# Substitutions at a nanobody interface with a response regulator receiver protein

The starting design was a 119-residue nanobody (VHH), modelled against a response regulator receiver protein from Nitratidesulfovibrio. The structures and outcomes here were all computed, so each statement about binding is a prediction from a modelled interface, with no measurement behind it.

Target sequence: MRALIVEDDALSARVLHLTLNTHFDTVCTDDAERSFSAYMQALDGDAPFDVVLLDLMLPGESGLTVLERIRTVETERGLTRVPVLVTTAVTDINIALRAFEQGHIAAYLVKPLDFDRLLAELRTLGLIQAA

Starting nanobody: QVQLQESGGGLVQSGGSLRLSCAASRNISSINLIGWYRQAPGNQRELVASITSDGSIKYVDSVKGRFTISRDIAENTVYLQMNSLNPEDTAVYYCKGLELLTGYIAPYWGKGTQVTVSS

This is the structural model for those sequences.
């Protein structure tokens, strides 16, 4: 199982990595371009990510833009949507609406993260084993 | 933990009117956003209208002046009044809510109600 962690804060990215690395091979990226490039490299190398953790607050660009690009690629290539969990401090309800309706996200987790809830969402998705 | 149930769909002739209802299982004033969405066969689901807990309303351009979203807090219900219907309005209409809770935003959605507009 492979996880892409999109997070520009190095401490937050490290904590997410340590939380997930017993279940996933993790890749961390810290901006929109690196994140989309990592997604495409995995996809084109026949080793796609099984889950994406996405902060909407990225340098210079919204994480929603990364999400929309990923969804466009999936539609154009006839792929199943990769599960995306939003992990962000953003609480604007209209942004959340867009993430759910247009981005087809699996969960919207608000910082500071509850890691028990994060793991529970991953279990619900069938990405980690039930305890 | 919120259940949303749509009603009021059906068959109507072009130029006609329908009123959709979305009944919530608890107080709608605590739900940060309630919206109506529709999905026609072969199309992606689109926002039609939404109302936030502070009373802000949005419409998609294709329904402005024809559709009106409103709420009745005492009845825990959000309404979509649809006037001047045309066959392009034919779709399944879904009610959806978002609630900001501690640590996450919870989505709630109904099962949908069919609206069919005959020419």
């Amino acid at each position: 199982m492979r996880a892409l962690i999109v997070e520009d804060d190095a401490l937050s990215a490290r904590v997410l990595h340590l939380t997930l690395n017993t279940h996933f091979d993790t890749v961390c990226t810290d901006d929109a371009e690196r994140s989309f490039s990592a997604y495409m490299q995995a996809l084109d190398g026949d080793a796609p990510f099984d889950v994406v953790l996405l902060d909407l607050m990225l340098p210079g660009e919204s994480g929603l833009t990364v999400l929309e690009r990923i969804r466009t690629v999936e539609t154009e290539r006839g792929l199943t949507r990769v599960p995306v969990l939003v992990t962000t401090a953003v609480t604007d309800i209209n942004i959340a609406l867009r993430a759910f309706e247009q981005g087809h996200i699996a969960a919207y987790l608000v910082k500071p993260l509850d890691f028990d809830r994060l793991l529970a969402e991953l279990r619900t998705l069938g990405l980690i084993q039930a305890a | 933990q919120v259940q949303l149930q749509e009603s009021g769909g059906g068959l109507v002739q072009s130029g006609g009117s329908l009123r959709l209802s979305c009944a919530a299982s608890r107080n709608i004033s605590s739900i940060n956003l309630i919206g109506w969405y529709r999905q026609a066969p072969g199309n992606q689901r689109e926002l039609v209208a939404s109302i936030t807990s502070d009373g802000s309303i949005k419409y998609v351009d294709s329904v402005k002046g024809r559709f009106t979203i409103s709420r009745d807090i005492a009845e825990n219900t959000v309404y979509l009044q649809m006037n001047s219907l045309n066959p392009e309005d034919t779709a399944v209409y879904y009610c959806k809510g978002l609630e900001l809770l501690t640590g996450y935003i919870a989505p709630y959605w109904g099962k949908g109600t069919q609206v069919t507009v005959s020419s």

Numbering runs sequentially along each chain, without an antibody scheme. The nanobody sat against the target helix bearing Ile93, Ala96, Leu97, Phe100 and Glu101, touching it through CDR1, CDR3 and framework Tyr37. CDR3 also made backbone hydrogen bonds to the target strand at Tyr108 and Val110. Each trial began from, and was compared with, the best design so far, the incumbent.

## 1. p.Leu98Thr

Leu98, in the nanobody's CDR3, packed against target Ile93, Ala96, Leu97 and Phe100. The bottom line on p.Leu98Thr was much poorer predicted binding. No reliable pose emerged. A short, polar side chain probably made a poor partner for this hydrophobic patch.

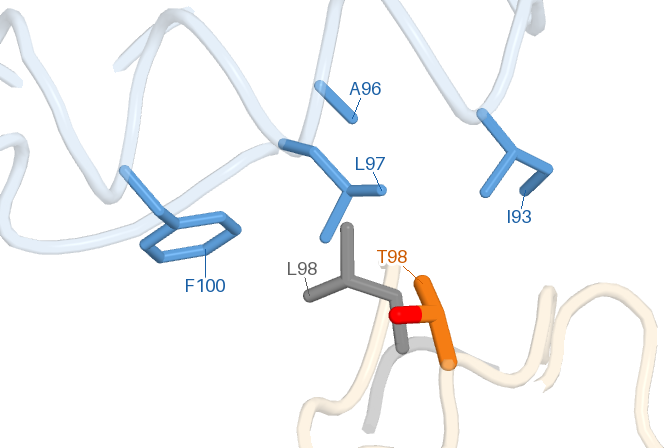
The p.Leu98Thr substitution beside target Ile93, Ala96, Leu97 and Phe100, with the old side chain gray, the new one orange and target residues blue. Dashes in these pictures mark polar contacts in a single prediction; the discussion ignores those that don't recur across predictions.

## 2. p.Lys58Tyr and p.Gly103Val

CDR2 Lys58 grazed target Asn94, while CDR3 Gly103 made a backbone hydrogen bond to target Val110. The double mutant was expected to bind far less avidly than the incumbent. It could not be placed with confidence, so no contacts explained the loss, and either substitution could have been responsible.

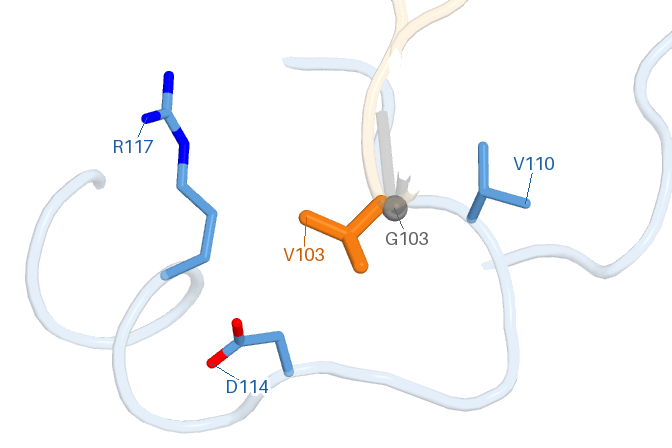
The p.Gly103Val substitution with target Val110, Asp114 and Arg117.

## 3. p.Leu98Tyr and p.Tyr104Asn

Within CDR3, Leu98 lay on the hydrophobic helix face and Tyr104 against target Leu109 and Arg117. After both substitutions, predicted affinity was lower.

Asn104 kept the same neighbours. Tyr98 retained target Ile93 and Phe100 and hydrogen-bonded to Glu101, but left Ala96 and Leu97. The pose shifted, adding hydrogen bonds elsewhere while pulling nanobody Leu33 off target Leu97. The aromatic ring may have fitted poorly, though its effect could not be separated from that of Asn104.

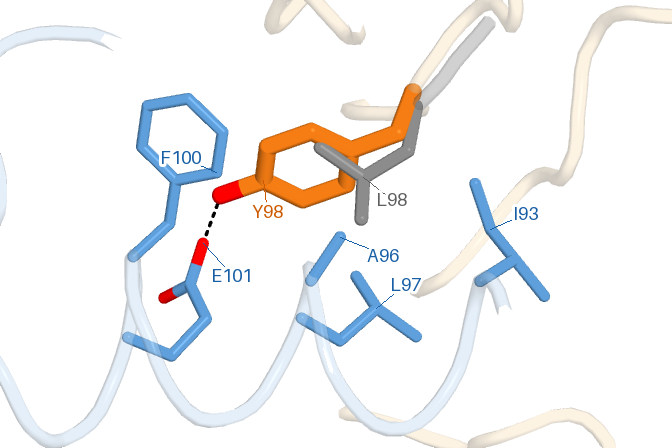
The p.Leu98Tyr substitution with target Ile93, Ala96, Leu97, Phe100 and Glu101.

## 4. p.Thr52Val and p.Leu98Ala

CDR2 Thr52 only brushed target Ile93, which nanobody Leu98 contacted along with Ala96, Leu97 and Phe100. The pair gave much poorer predicted binding, and no dependable pose. Losing leucine's packing was the natural suspect given trial 1, but Val52 was never tested alone.

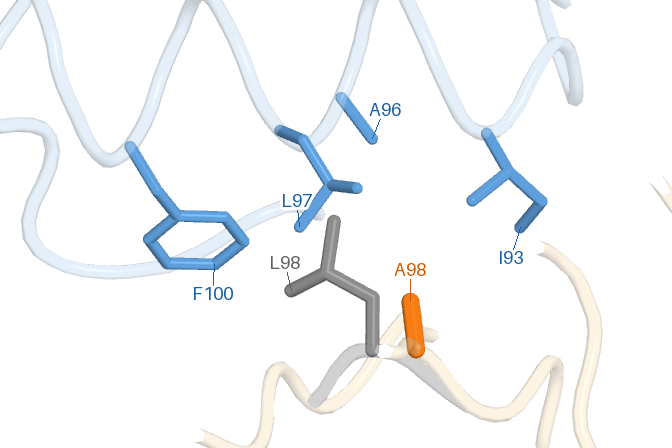
The p.Leu98Ala substitution with target Ile93, Ala96, Leu97 and Phe100.

## 5. p.Lys96Leu and p.Gly103Ser

In CDR3, Lys96 formed a salt bridge with target Glu101, and Gly103 bonded to the backbone of target Val110. This mutant was predicted to bind more avidly and became the incumbent.

Ser103 preserved the backbone bond, while Leu96 gave up the salt bridge and lightly touched target Leu97. Partly burying a charge costs hydration, so leucine may have suited the edge of the hydrophobic patch better. This trial alone could not apportion the credit.

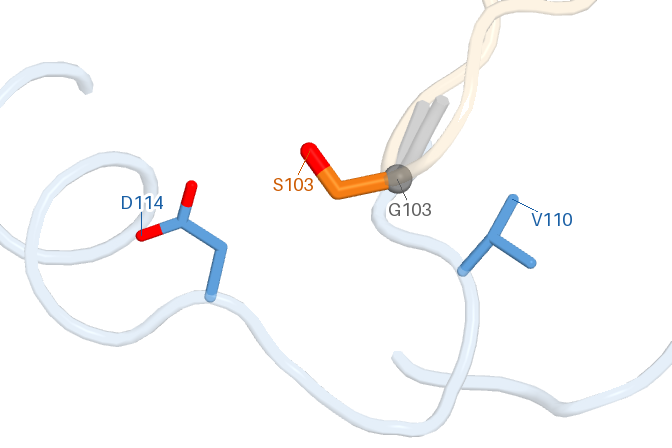
The p.Gly103Ser substitution with target Val110 and Asp114.

## 6. p.Ile105Val

CDR3 Ile105 packed on target Ile93, Ala96 and Tyr108, and paired with the backbone of Tyr108. After p.Ile105Val, computed affinity was about the same, and isoleucine stayed. Valine exchanged the Ile93 contact for one with target Phe100 and kept the rest. Both residues branch at the beta carbon and favor extended backbones, which may explain the tolerance.

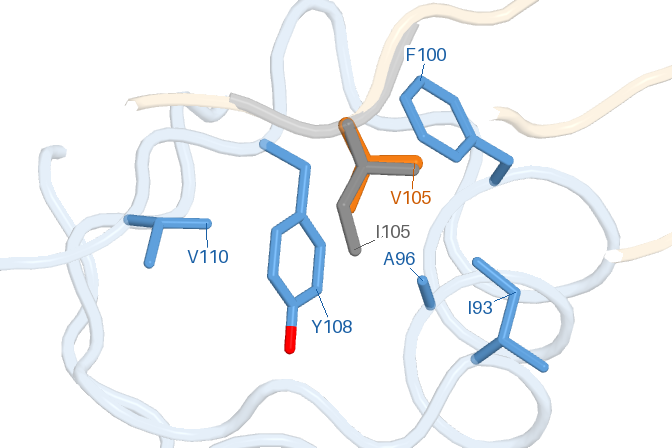
The p.Ile105Val substitution with target Ile93, Ala96, Phe100, Tyr108 and Val110.

## 7. p.Leu98Gly

Nanobody Leu98 still covered target Ile93, Ala96, Leu97 and Phe100. The verdict on p.Leu98Gly was poorer predicted binding.

Glycine scarcely reached target Ile93 and Leu97. Nanobody Ile105 and Trp109 picked up contacts, apparently too little to replace the lost packing, and Tyr104 lost a hydrogen bond to target Arg117. The contacts did not explain why the drop was milder than with threonine, which had been tried on an earlier incumbent.

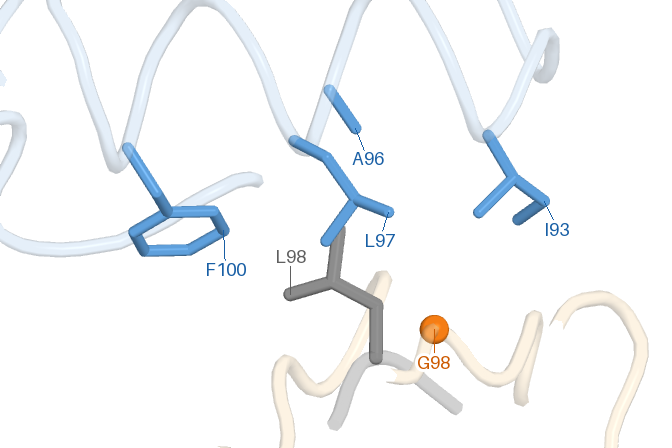
The p.Leu98Gly substitution with target Ile93, Ala96, Leu97 and Phe100.

## 8. p.Pro107Ala

Pro107, late in CDR3, rested on target Phe100. The p.Pro107Ala mutant was expected to bind much as the incumbent did, and was not kept. Alanine maintained the contact, suggesting that a small nonpolar group sufficed without proline's rigidity.

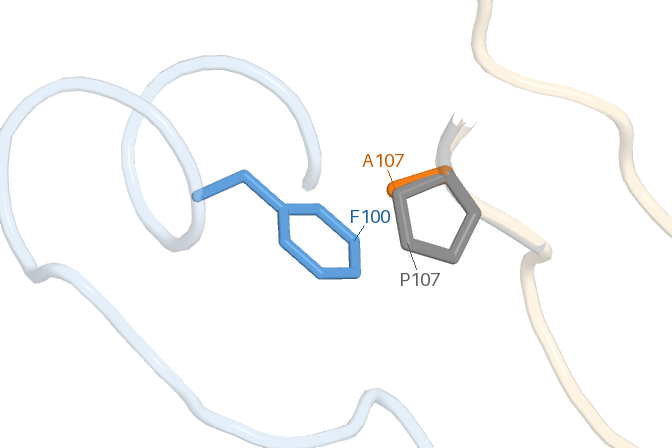
The p.Pro107Ala substitution with target Phe100.

## 9. p.Ser103Asp

Nanobody Ser103 held target Val110 through its backbone. After p.Ser103Asp, predicted affinity was essentially unchanged, so serine remained.

Aspartate kept that bond and formed a salt bridge with target Arg117. It also came close to negatively charged target Asp114, and nanobody Tyr104 lost its hydrogen bond to Arg117. The gain and the costs plausibly cancelled.

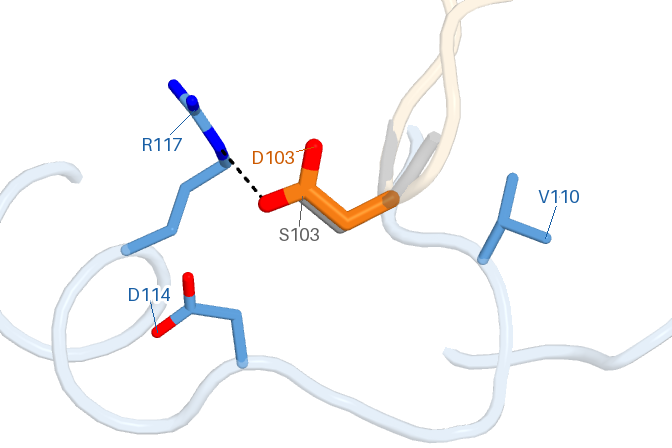
The p.Ser103Asp substitution with target Val110, Asp114 and Arg117.

## 10. p.Leu33Gly

CDR1 Leu33 packed against target Ile93 and Leu97. The result of p.Leu33Gly was improved predicted binding, and this design became the incumbent.

Glycine only skimmed Ile93, but other nanobody residues engaged. Tyr37 hydrogen-bonded to the backbone of target Leu97, Thr52 packed on Ile93, and Lys58 on Asn94, while Ile105 let go of Ile93 and Ala96. Removing the side chain probably let the helix settle against CDR2 and the framework.

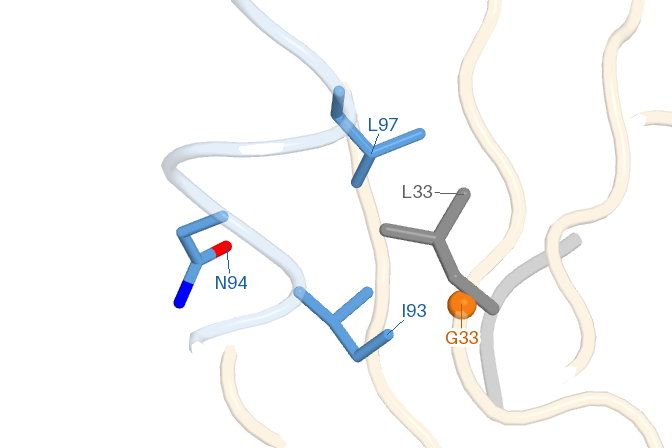
The p.Leu33Gly substitution with target Ile93, Asn94 and Leu97.

## 11. p.Ser103Gly

Nanobody Ser103 was still paired with the backbone of target Val110. The p.Ser103Gly revertant was predicted to bind about as avidly as the incumbent, which stood. The backbone bond survived, so the serine side chain seemed dispensable. That pointed to Leu96 as the source of the gain in trial 5, although position 33 had since changed.

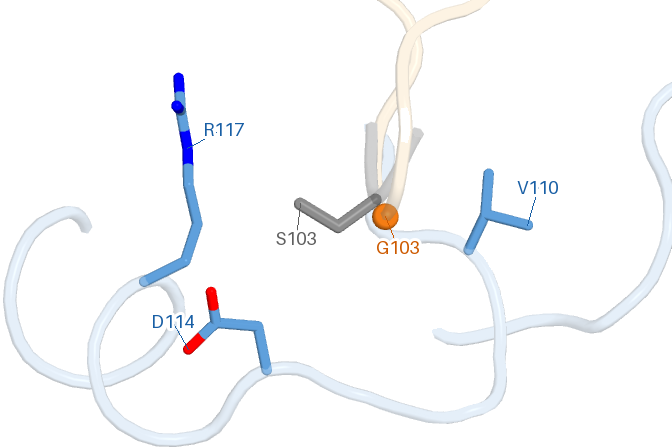
The p.Ser103Gly substitution with target Val110, Asp114 and Arg117.

## 12. p.Leu98Ile

Nanobody Leu98 now lay against target Ala96, Leu97 and Phe100. After p.Leu98Ile, predicted affinity was far lower.

Isoleucine touched target Ile93, Ala96 and Leu97 but missed Phe100, and framework Arg45 lost its hydrogen bond to the Phe100 backbone. New packing by nanobody Leu96 and Ile105 did not compensate. Since these isomers differ in where they branch, the site apparently selected for shape as well as hydrophobicity.

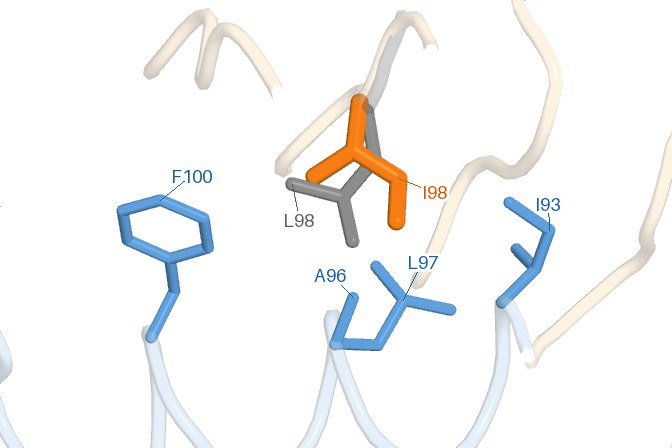
The p.Leu98Ile substitution with target Ile93, Ala96, Leu97 and Phe100.

## 13. p.Leu100Phe and p.Ser103Asp

CDR3 Leu100 packed on Thr91 in a target loop, and Ser103 bonded to target Val110. Together, the substitutions gave much poorer predicted binding.

Asp103 again sat between target Asp114 and Arg117. Phe100 of the nanobody kept Thr91 and reached target Ile93, which nanobody Asn32 no longer touched. Aspartate alone had been neutral on an earlier incumbent, so crowding by the ring was the likelier, though unproven, cause.

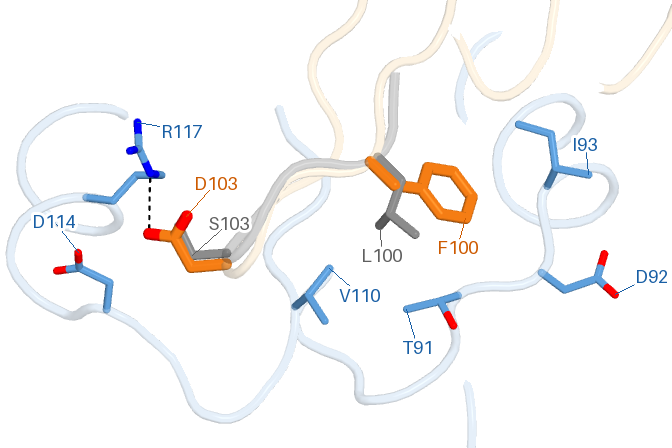
The p.Leu100Phe and p.Ser103Asp substitutions with target Thr91, Asp92, Ile93, Val110, Asp114 and Arg117.

## 14. p.Ser50Arg

CDR2 Ser50 made only glancing contact with target Asn94 and Leu97. The p.Ser50Arg mutant was expected to bind far less avidly than the incumbent.

Arginine packed on both and hydrogen-bonded to Asn94. However, framework Tyr37, Arg45 and Leu47 lost their hydrogen bonds to target Leu97, Phe100 and Glu101, respectively. The long side chain probably propped the framework away from the helix.

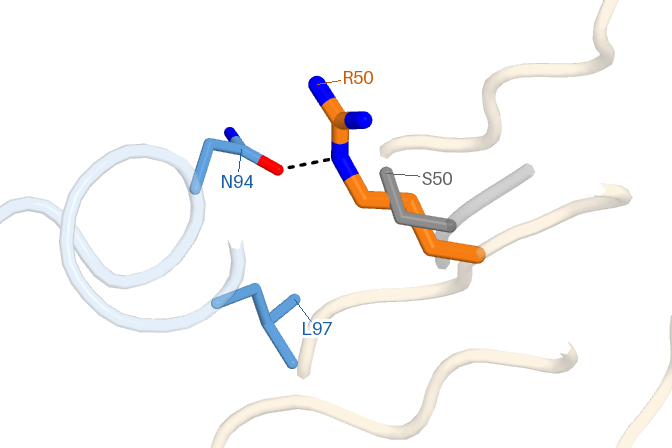
The p.Ser50Arg substitution with target Asn94 and Leu97.

## 15. p.Ile105Leu

Nanobody Ile105 packed on target Tyr108 and paired with its backbone. After p.Ile105Leu, computed affinity was lower. Leucine kept both interactions, so the contacts offered no explanation. Given valine's earlier tolerance, beta branching may have helped hold the strand pairing.

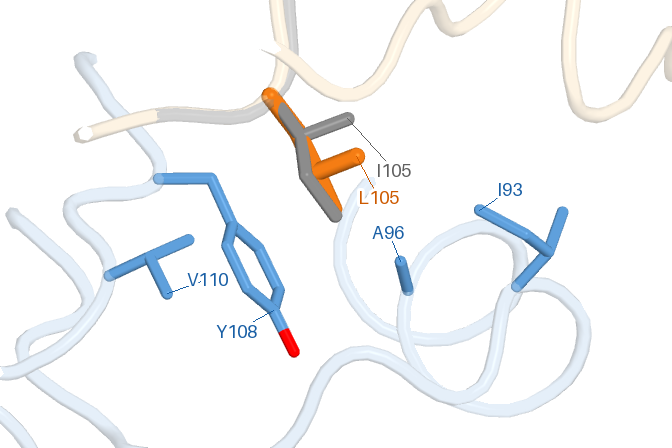
The p.Ile105Leu substitution with target Ile93, Ala96, Tyr108 and Val110.

## The resulting design

The best design overall came from trial 10 and carried p.Leu33Gly, p.Lys96Leu and p.Gly103Ser. It was predicted to bind far better than the start, with a confidently modelled interface.

Final nanobody: QVQLQESGGGLVQSGGSLRLSCAASRNISSINGIGWYRQAPGNQRELVASITSDGSIKYVDSVKGRFTISRDIAENTVYLQMNSLNPEDTAVYYCLGLELLTSYIAPYWGKGTQVTVSS

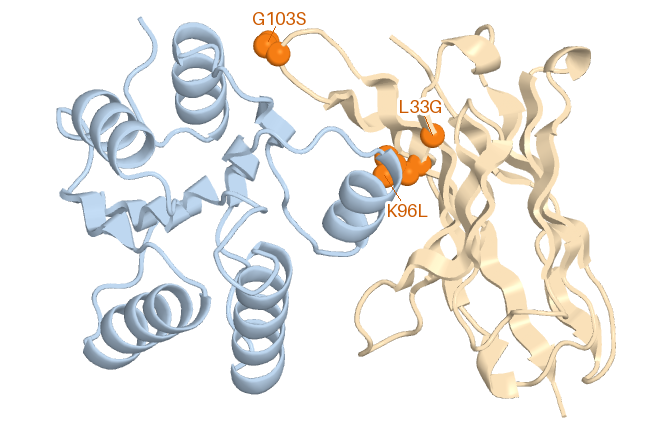
The whole final complex, with the target pale blue, the nanobody pale orange and side chains differing from the start as orange spheres.

## What this target wants

The predictions favored hydrophobic cover for target Ala96, Leu97 and Phe100, centred on nanobody Leu98. Every design replacing that leucine fared worse. Nanobody Leu96, Pro107 and Trp109 also surrounded target Phe100, with leucine apparently preferable to lysine at 96 and alanine acceptable at 107.

They also favored backbone pairing with target Val110 and Tyr108. Glycine, serine or aspartate served at nanobody position 103, and beta-branched isoleucine or valine at 105, where leucine did worse. Between them, Tyr104 rested on target Leu109 and Arg117.

Finally, the models favored room for framework Tyr37, Arg45 and Leu47 to hydrogen-bond to the helix, with glycine at nanobody position 33 and small serine at 50. They argued against arginine at 50 and, less certainly, phenylalanine at 100. An added salt bridge or hydrogen bond brought no predicted benefit when it came at the expense of existing contacts.